Biochemist: This site mixes exposed aromatic rings with acidic side chains, so a binder must cover greasy surface while accommodating charge. The target is a DUF4314 domain-containing protein from Bacillota: MNNFPSKDTVERIRKQYPTGTRVELVHMNDPYSKLRPGDQGTVDFVDDTGTIFCSWDIGSSLGVVYGEDAVRKL

The starting minibinder has 74 residues: SMTVEELLENLAKIFKNDGVPFEEVVEVIRKGKGKSYEEIAKALHELMKKHGFPLSVERIQEMFAHLIDLVLSQ

A model of the two together, with the target as the first chain:
């Protein structure tokens, strides 16, 4: 759960979530986050740890952490 | 893979978009040289909360581990 994905997995994620991809939040539990399942956003980039950084329509720029959070493409 | 310059540029935009001055983020990390990632993330948590963009310490560690490494590798 705390292990970052392999380079090959990161590149697969990058191919699946290019900049501009529209996504919907499936799961993210953080007591400080205002995001809720169903919130929509746009992918900004995927870093080398597999985190998908998104600009969410509600005005947040939170990243989707591999293995902890979940999104789906719209 | 993403270059160091690309990662820093993207992260600077994310912090700026969320109202957290990037130079303050960098300074907090630099002041934490020699401390654990958790200790640095706690300091970042307080900085981000001060600017109205709170994230849990755990999420900060996961999302910004690479940024912390880059800043400390100066």
């Amino acid at each position: 759960m705390n292990n970052f994905p392999s380079k090959d997995t990161v590149e697969r994620i990058r191919k699946q979530y290019p900049t501009g991809t529209r996504v919907e939040l499936v799961h993210m539990n953080d007591p400080y986050s205002k995001l809720r399942p169903g919130d929509q956003g746009t992918v900004d980039f995927v870093d080398d740890t597999g985190t998908i950084f998104c600009s969410w329509d509600i005005g947040s720029s939170l990243g989707v952490v591999y293995g902890e959070d979940a999104v789906r493409k719209l | 893979s993403m270059t160091v310059e690309e990662l820093l540029e993207n992260l600077a935009k994310i912090f700026k978009n969320d109202g957290v001055p990037f130079e303050e983020v960098v300074e907090v990390i630099r002041k934490g040289k020699g401390k654990s990632y958790e200790e640095i993330a706690k300091a970042l948590h307080e900085l981000m909360k001060k600017h109205g963009f709170p994230l849990s310490v755990e999420r900060i560690q996961e999302m910004f581990a690479h940024l912390i490494d880059l800043v400390l590798s100066q």

Structural biologist: Every structure and every effect on binding here is computed, not measured.

Biochemist: Does N10R/D18M leave affinity intact?

Structural biologist: No, predicted affinity drops. In helix 1, binder Asn10 rests on target Phe45, and binder Asp18 hydrogen-bonds to the target's Ser61 backbone. The mutant cannot be placed reliably, so contacts offer no explanation. The start remains the baseline.

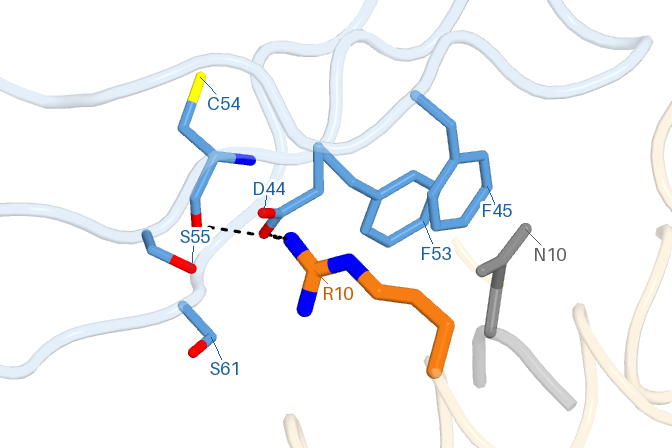
N10R near target Phe45 and Phe53, with the old side chain gray, the new one orange and target residues blue. Throughout, dashed lines are the polar contacts of just the one model drawn; the text goes by what most predictions agree on, which may be fewer bonds.

Biochemist: Would L11Y/E58K make a stronger or weaker binder?

Structural biologist: Far stronger, as modelled, and it becomes the baseline. Binder Leu11 touches target Phe53; tyrosine keeps that contact, reaches target Phe45 and hydrogen-bonds to target Asp47. In helix 4, binder Glu58 has no steady partner, whereas lysine forms a salt bridge with target Glu68. Both mutations plausibly suit this aromatic, acidic surface, but their shares are unresolved.

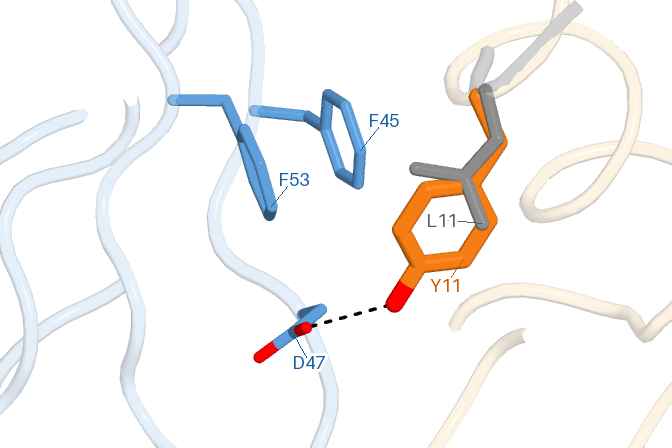
L11Y beside target Phe45, Asp47 and Phe53.

Biochemist: Does E62L improve recognition?

Structural biologist: Yes, predicted recognition improves, and the mutation is kept. Binder Glu62, in helix 4, lies against target Val65 and Glu68. Leucine still touches both, probably helping by removing repulsion between the carboxylates.

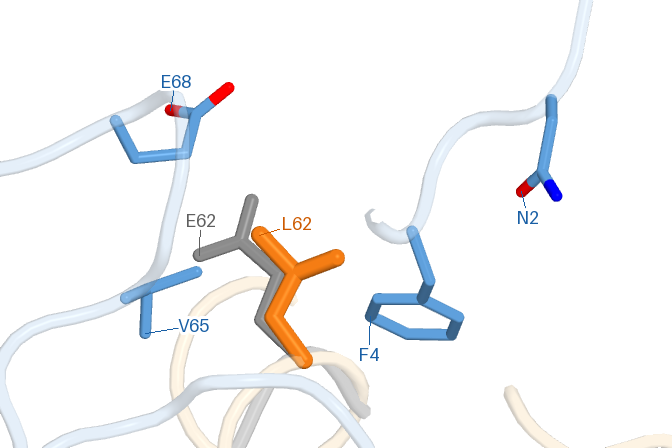
E62L beside target Val65 and Glu68.

Biochemist: Does S56M/L62Q gain or lose affinity?

Structural biologist: It loses predicted affinity, so the baseline stays. Binder loop residue Ser56 hydrogen-bonds to target Asp30 through both side chain and backbone; methionine keeps only the backbone bond, though it adds packing. Binder Gln62 retains target Val65 but loses Glu68. Either loss could matter.

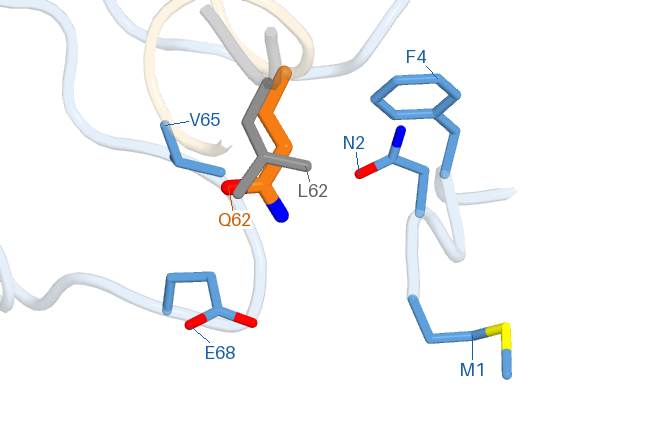
L62Q near target Val65 and Glu68.

Biochemist: Your verdict on L7Y/I14V: tighter, looser or the same?

Structural biologist: Much tighter in the prediction, giving a new baseline. In helix 1, Tyr7 keeps leucine's contacts with target Phe45 and Asp47 and adds hydrogen bonds to target Arg14 and Asp48. Binder Val14, like isoleucine, covers target Phe45 and Phe53, and also meets Ser61. Tyrosine's polar tip is an attractive explanation, though neither mutation is tested alone.

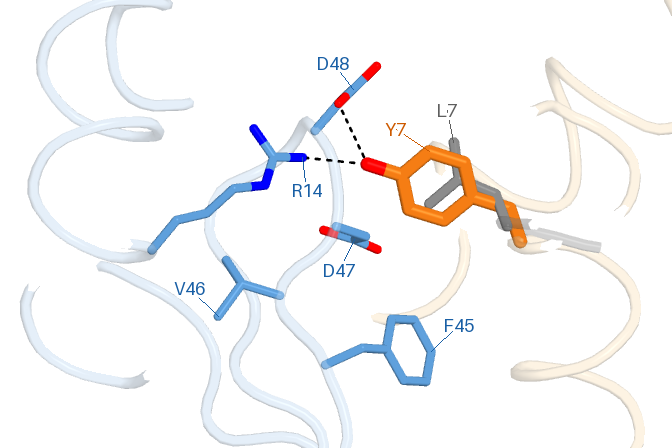
L7Y among target Arg14, Phe45, Asp47 and Asp48.

Biochemist: How does Y11F/L55Y affect affinity?

Structural biologist: Computed affinity decreases, and the design is set aside. Binder Phe11 preserves the ring's packing but cannot hydrogen-bond to target Asp47. In the binder's loop, Tyr55 keeps leucine's contact with target Leu62 and adds a bond to target Ser60. The lost hydroxyl may outweigh that gain, or the bulkier loop residue may carry its own cost.

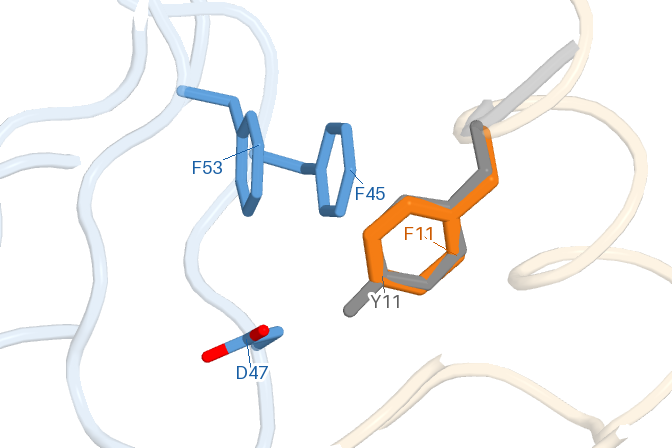
Y11F beside target Phe45, Asp47 and Phe53.

Biochemist: Is affinity left intact by D18M/P54V/R59K?

Structural biologist: Predicted affinity actually increases, and all three join the baseline. Binder Met18 gives up aspartate's bond to target Ser61 and only grazes target Leu62. Binder Val54 replaces proline against target Tyr32. In helix 4, Lys59 keeps arginine's salt bridge to target Asp69 but loses the one to Asp30. These contacts, mostly losses, do not explain the improvement.

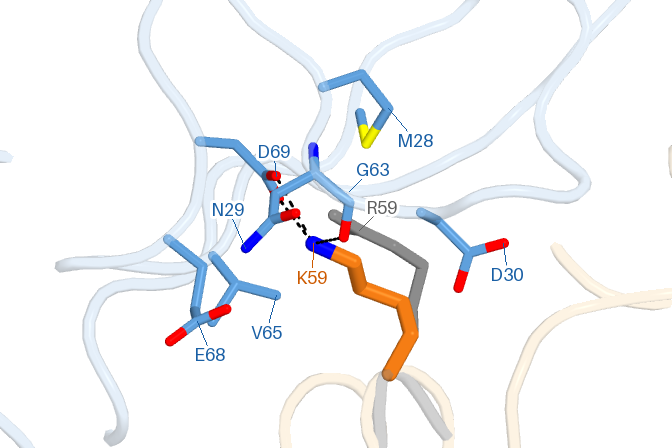
R59K near target Asn29, Asp30 and Asp69.

Biochemist: With F53D, is the binder stronger or weaker?

Structural biologist: Neither; modelled binding is comparable, and the baseline holds. The binder's own Phe53, in a loop, leans on target Leu62, while aspartate finds no lasting partner. That ring contact appears dispensable.

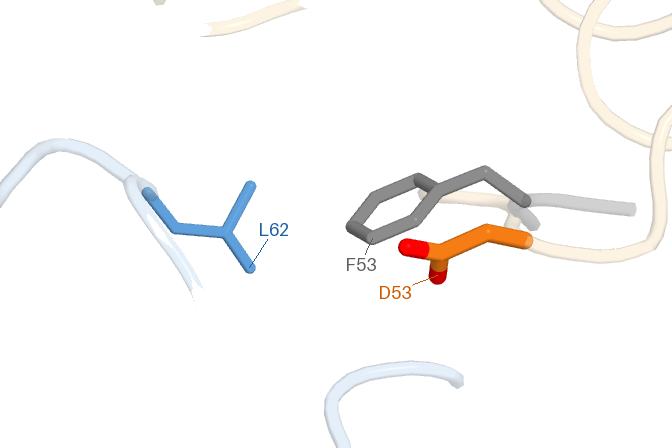
F53D near target Leu62.

Biochemist: Does V4P/N10A confer better recognition?

Structural biologist: No, predicted recognition is essentially unaffected, so neither is kept. Binder position 4, in helix 1, makes no steady target contact as valine or proline. Binder Ala10 touches target Phe45 as asparagine does, suggesting the amide is unnecessary.

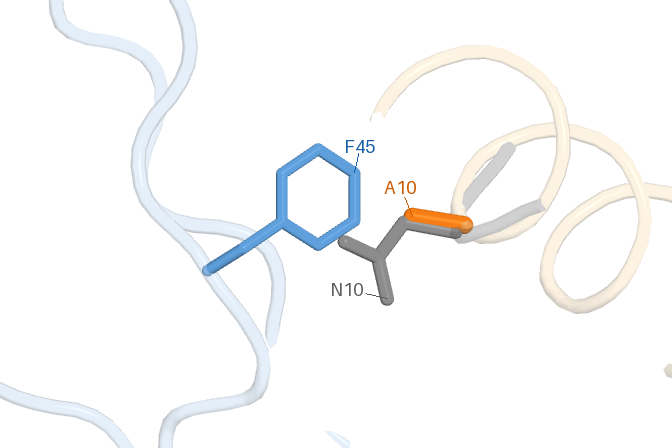
N10A beside target Phe45.

Biochemist: Tell me whether N10Q/V54A/S56I gains or loses affinity.

Structural biologist: Neither; expected affinity is about unchanged, as is the choice of baseline. Binder Gln10 and Ala54 still meet target Phe45 and Tyr32, respectively. Binder Ile56 loses serine's bonds to target Asp30 but lies against target Pro31 and Tyr32. New hydrogen bonds from helix 1 to target Gly59 and Ser61 may compensate.

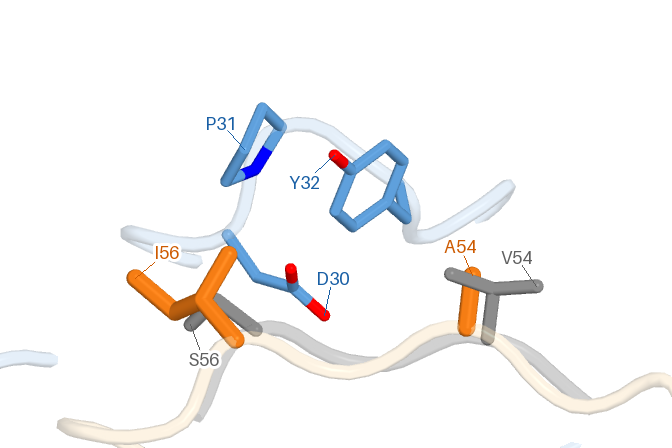
S56I/V54A beside target Asp30, Pro31 and Tyr32.

Biochemist: Tighter, looser or the same for N10V/V54W/L62K?

Structural biologist: About the same, by prediction, so the baseline stands. Binder Val10 and Trp54 maintain the contacts with target Phe45 and Tyr32. Binder Lys62 loses leucine's contacts with target Asn2 and Phe4 and pairs with target Glu68, while binder Lys58 loses that pairing. One salt bridge seems simply to replace another.

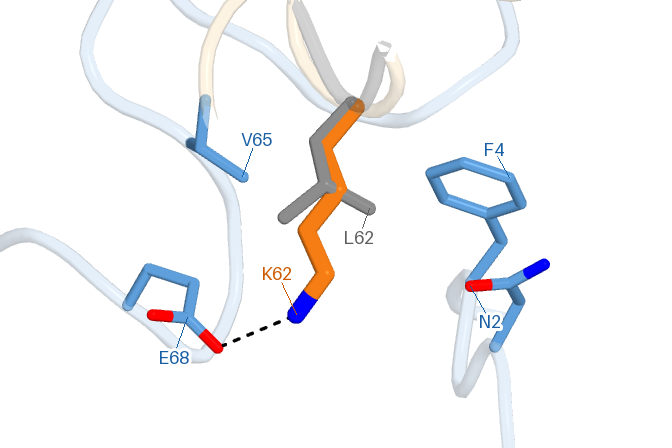
L62K among target Asn2, Phe4, Val65 and Glu68.

Biochemist: Evaluate the effect of L55I/M63S.

Structural biologist: There is no discernible effect on computed affinity, and neither carries forward. Binder Met63, in helix 4, covers target Phe53, Leu62, Gly63 and Val65, whereas serine only brushes the surface. Binder Ile55 keeps target Leu62 and adds Asp30, which might offset the lost packing.

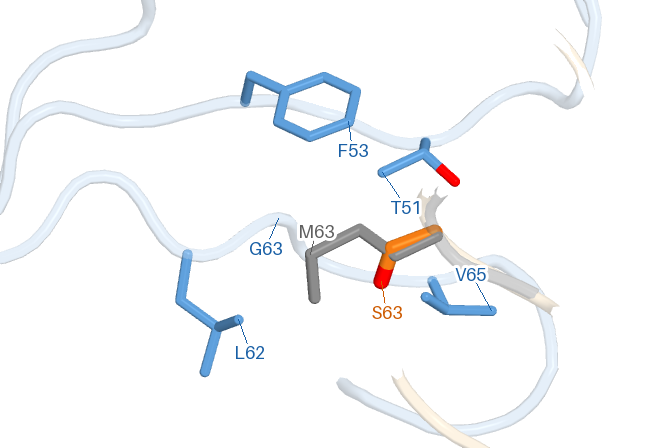
M63S near target Phe53, Leu62 and Val65.

Biochemist: Does N17L/K59H/A65R preserve affinity?

Structural biologist: Yes, predicted affinity is intact, with no change of baseline. Binder Leu17 touches target Ser61 without asparagine's hydrogen bond. Binder His59 trades lysine's salt bridge for hydrogen bonds to target Asp30 and Asp69. Binder Arg65 keeps alanine's contact with target Phe4 and reaches Thr49. The exchanges may balance.

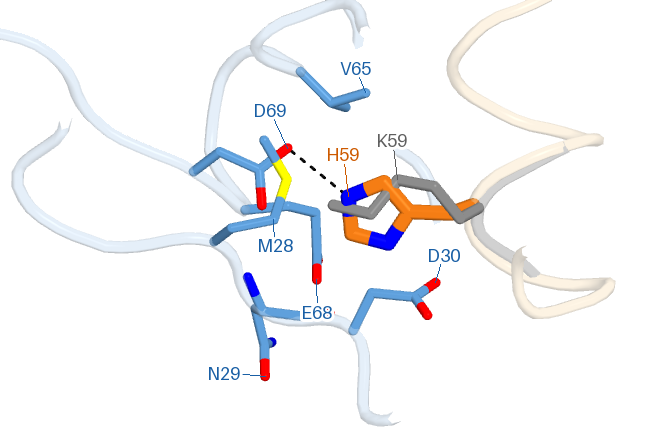
K59H near target Asn29, Asp30 and Asp69.

Biochemist: Would you call V54L/L62Y/M63R stronger or weaker?

Structural biologist: Far weaker in the model, so it is dropped. Binder Leu54 still meets target Tyr32, but binder Tyr62 loses target Asn2 and Glu68. Binder Arg63 gains a salt bridge to target Asp69 while leaving target Phe53. Placing charge on that greasy patch may be costly, as may the neighboring tyrosine's bulk.

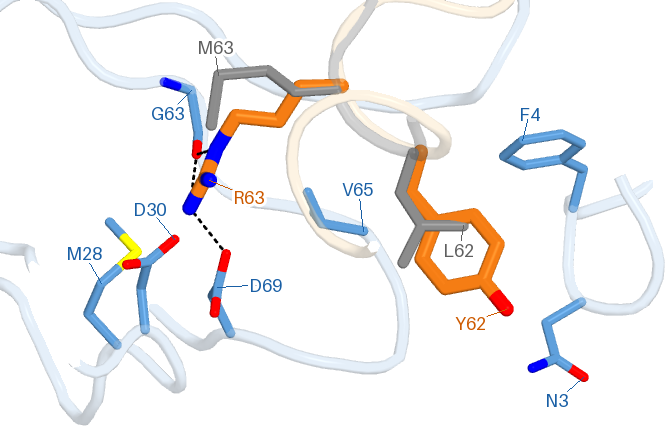
M63R/L62Y near target Phe4, Val65 and Asp69.

Biochemist: Is recognition improved by Y11E/K59Q?

Structural biologist: No, predicted recognition worsens greatly, and the baseline stays. No trustworthy bound structure emerges, so the new contacts are unknown. Binder Glu11 presumably puts negative charge near target Asp47 while removing tyrosine's ring, and neutral Gln59 cannot reproduce lysine's salt bridge to target Asp69.

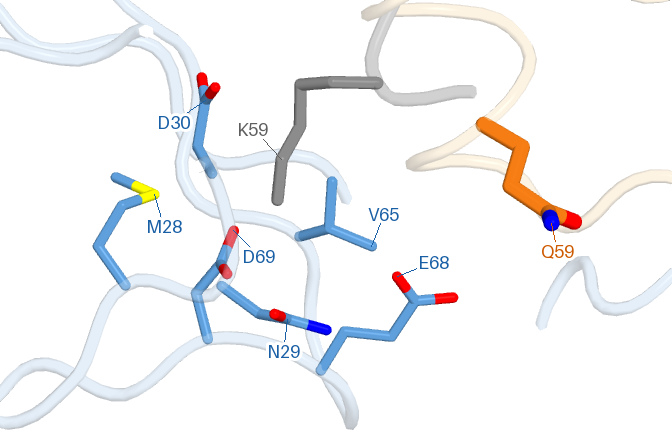
K59Q near target Asp30 and Asp69.

Biochemist: Does the N17R/V54K design gain or lose affinity?

Structural biologist: Neither; modelled affinity is about the same, and the baseline remains. Binder Arg17 exchanges asparagine's bond to target Ser61 for one to the target's Gly59 backbone. Binder Lys54 rests on target Tyr32 as valine does. Both positions seem permissive.

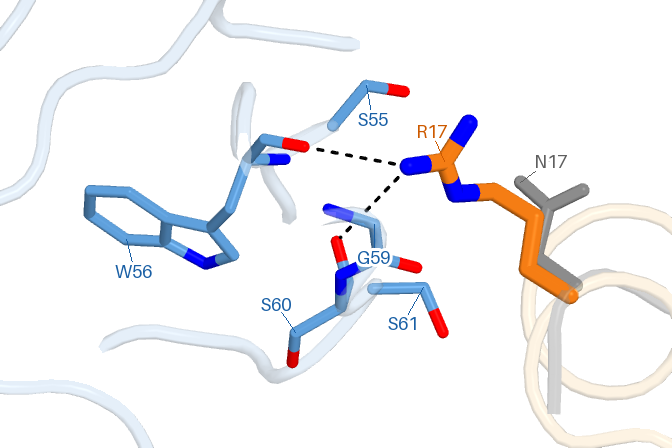
N17R near target Gly59 and Ser61.

Biochemist: Which design ranks best overall?

Structural biologist: The one carrying L7Y/L11Y/I14V/D18M/P54V/E58K/R59K/E62L, predicted to bind far better than the start, with a confidently modelled interface: SMTVEEYLENYAKVFKNMGVPFEEVVEVIRKGKGKSYEEIAKALHELMKKHGFVLSVKKIQLMFAHLIDLVLSQ

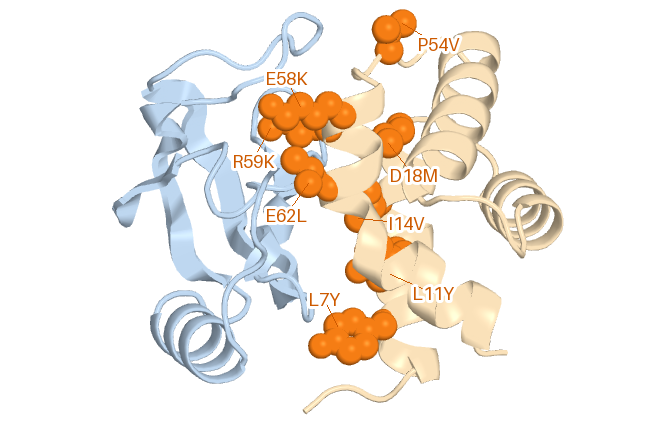
The final complex, with the target pale blue, the binder pale orange and side chains that differ from the start as orange spheres.

Biochemist: What does this target want from a binder?

Structural biologist: On helix 1, the predictions favor tyrosines at 7 and 11, whose rings together cover target Phe45 and Phe53 while their hydroxyls reach target Arg14, Asp47 and Asp48. A compact hydrophobe at binder position 14 completes that patch.

On helix 4, they favor lysine at 58 facing target Glu68, lysine or histidine at 59 facing target Asp69, and leucine at 62 over target Val65, with lysine tolerated there. Binder Met63 and Ser56 supply packing and hydrogen bonds but can be replaced in some combinations, and binder positions 10, 17 and 54 accept varied side chains.

They disfavor glutamate at binder position 62. Less certainly, because these mutations come with others, they also disfavor losing the binder's Tyr11, especially to an acid, and placing glutamine or tyrosine at 62 or arginine at 63.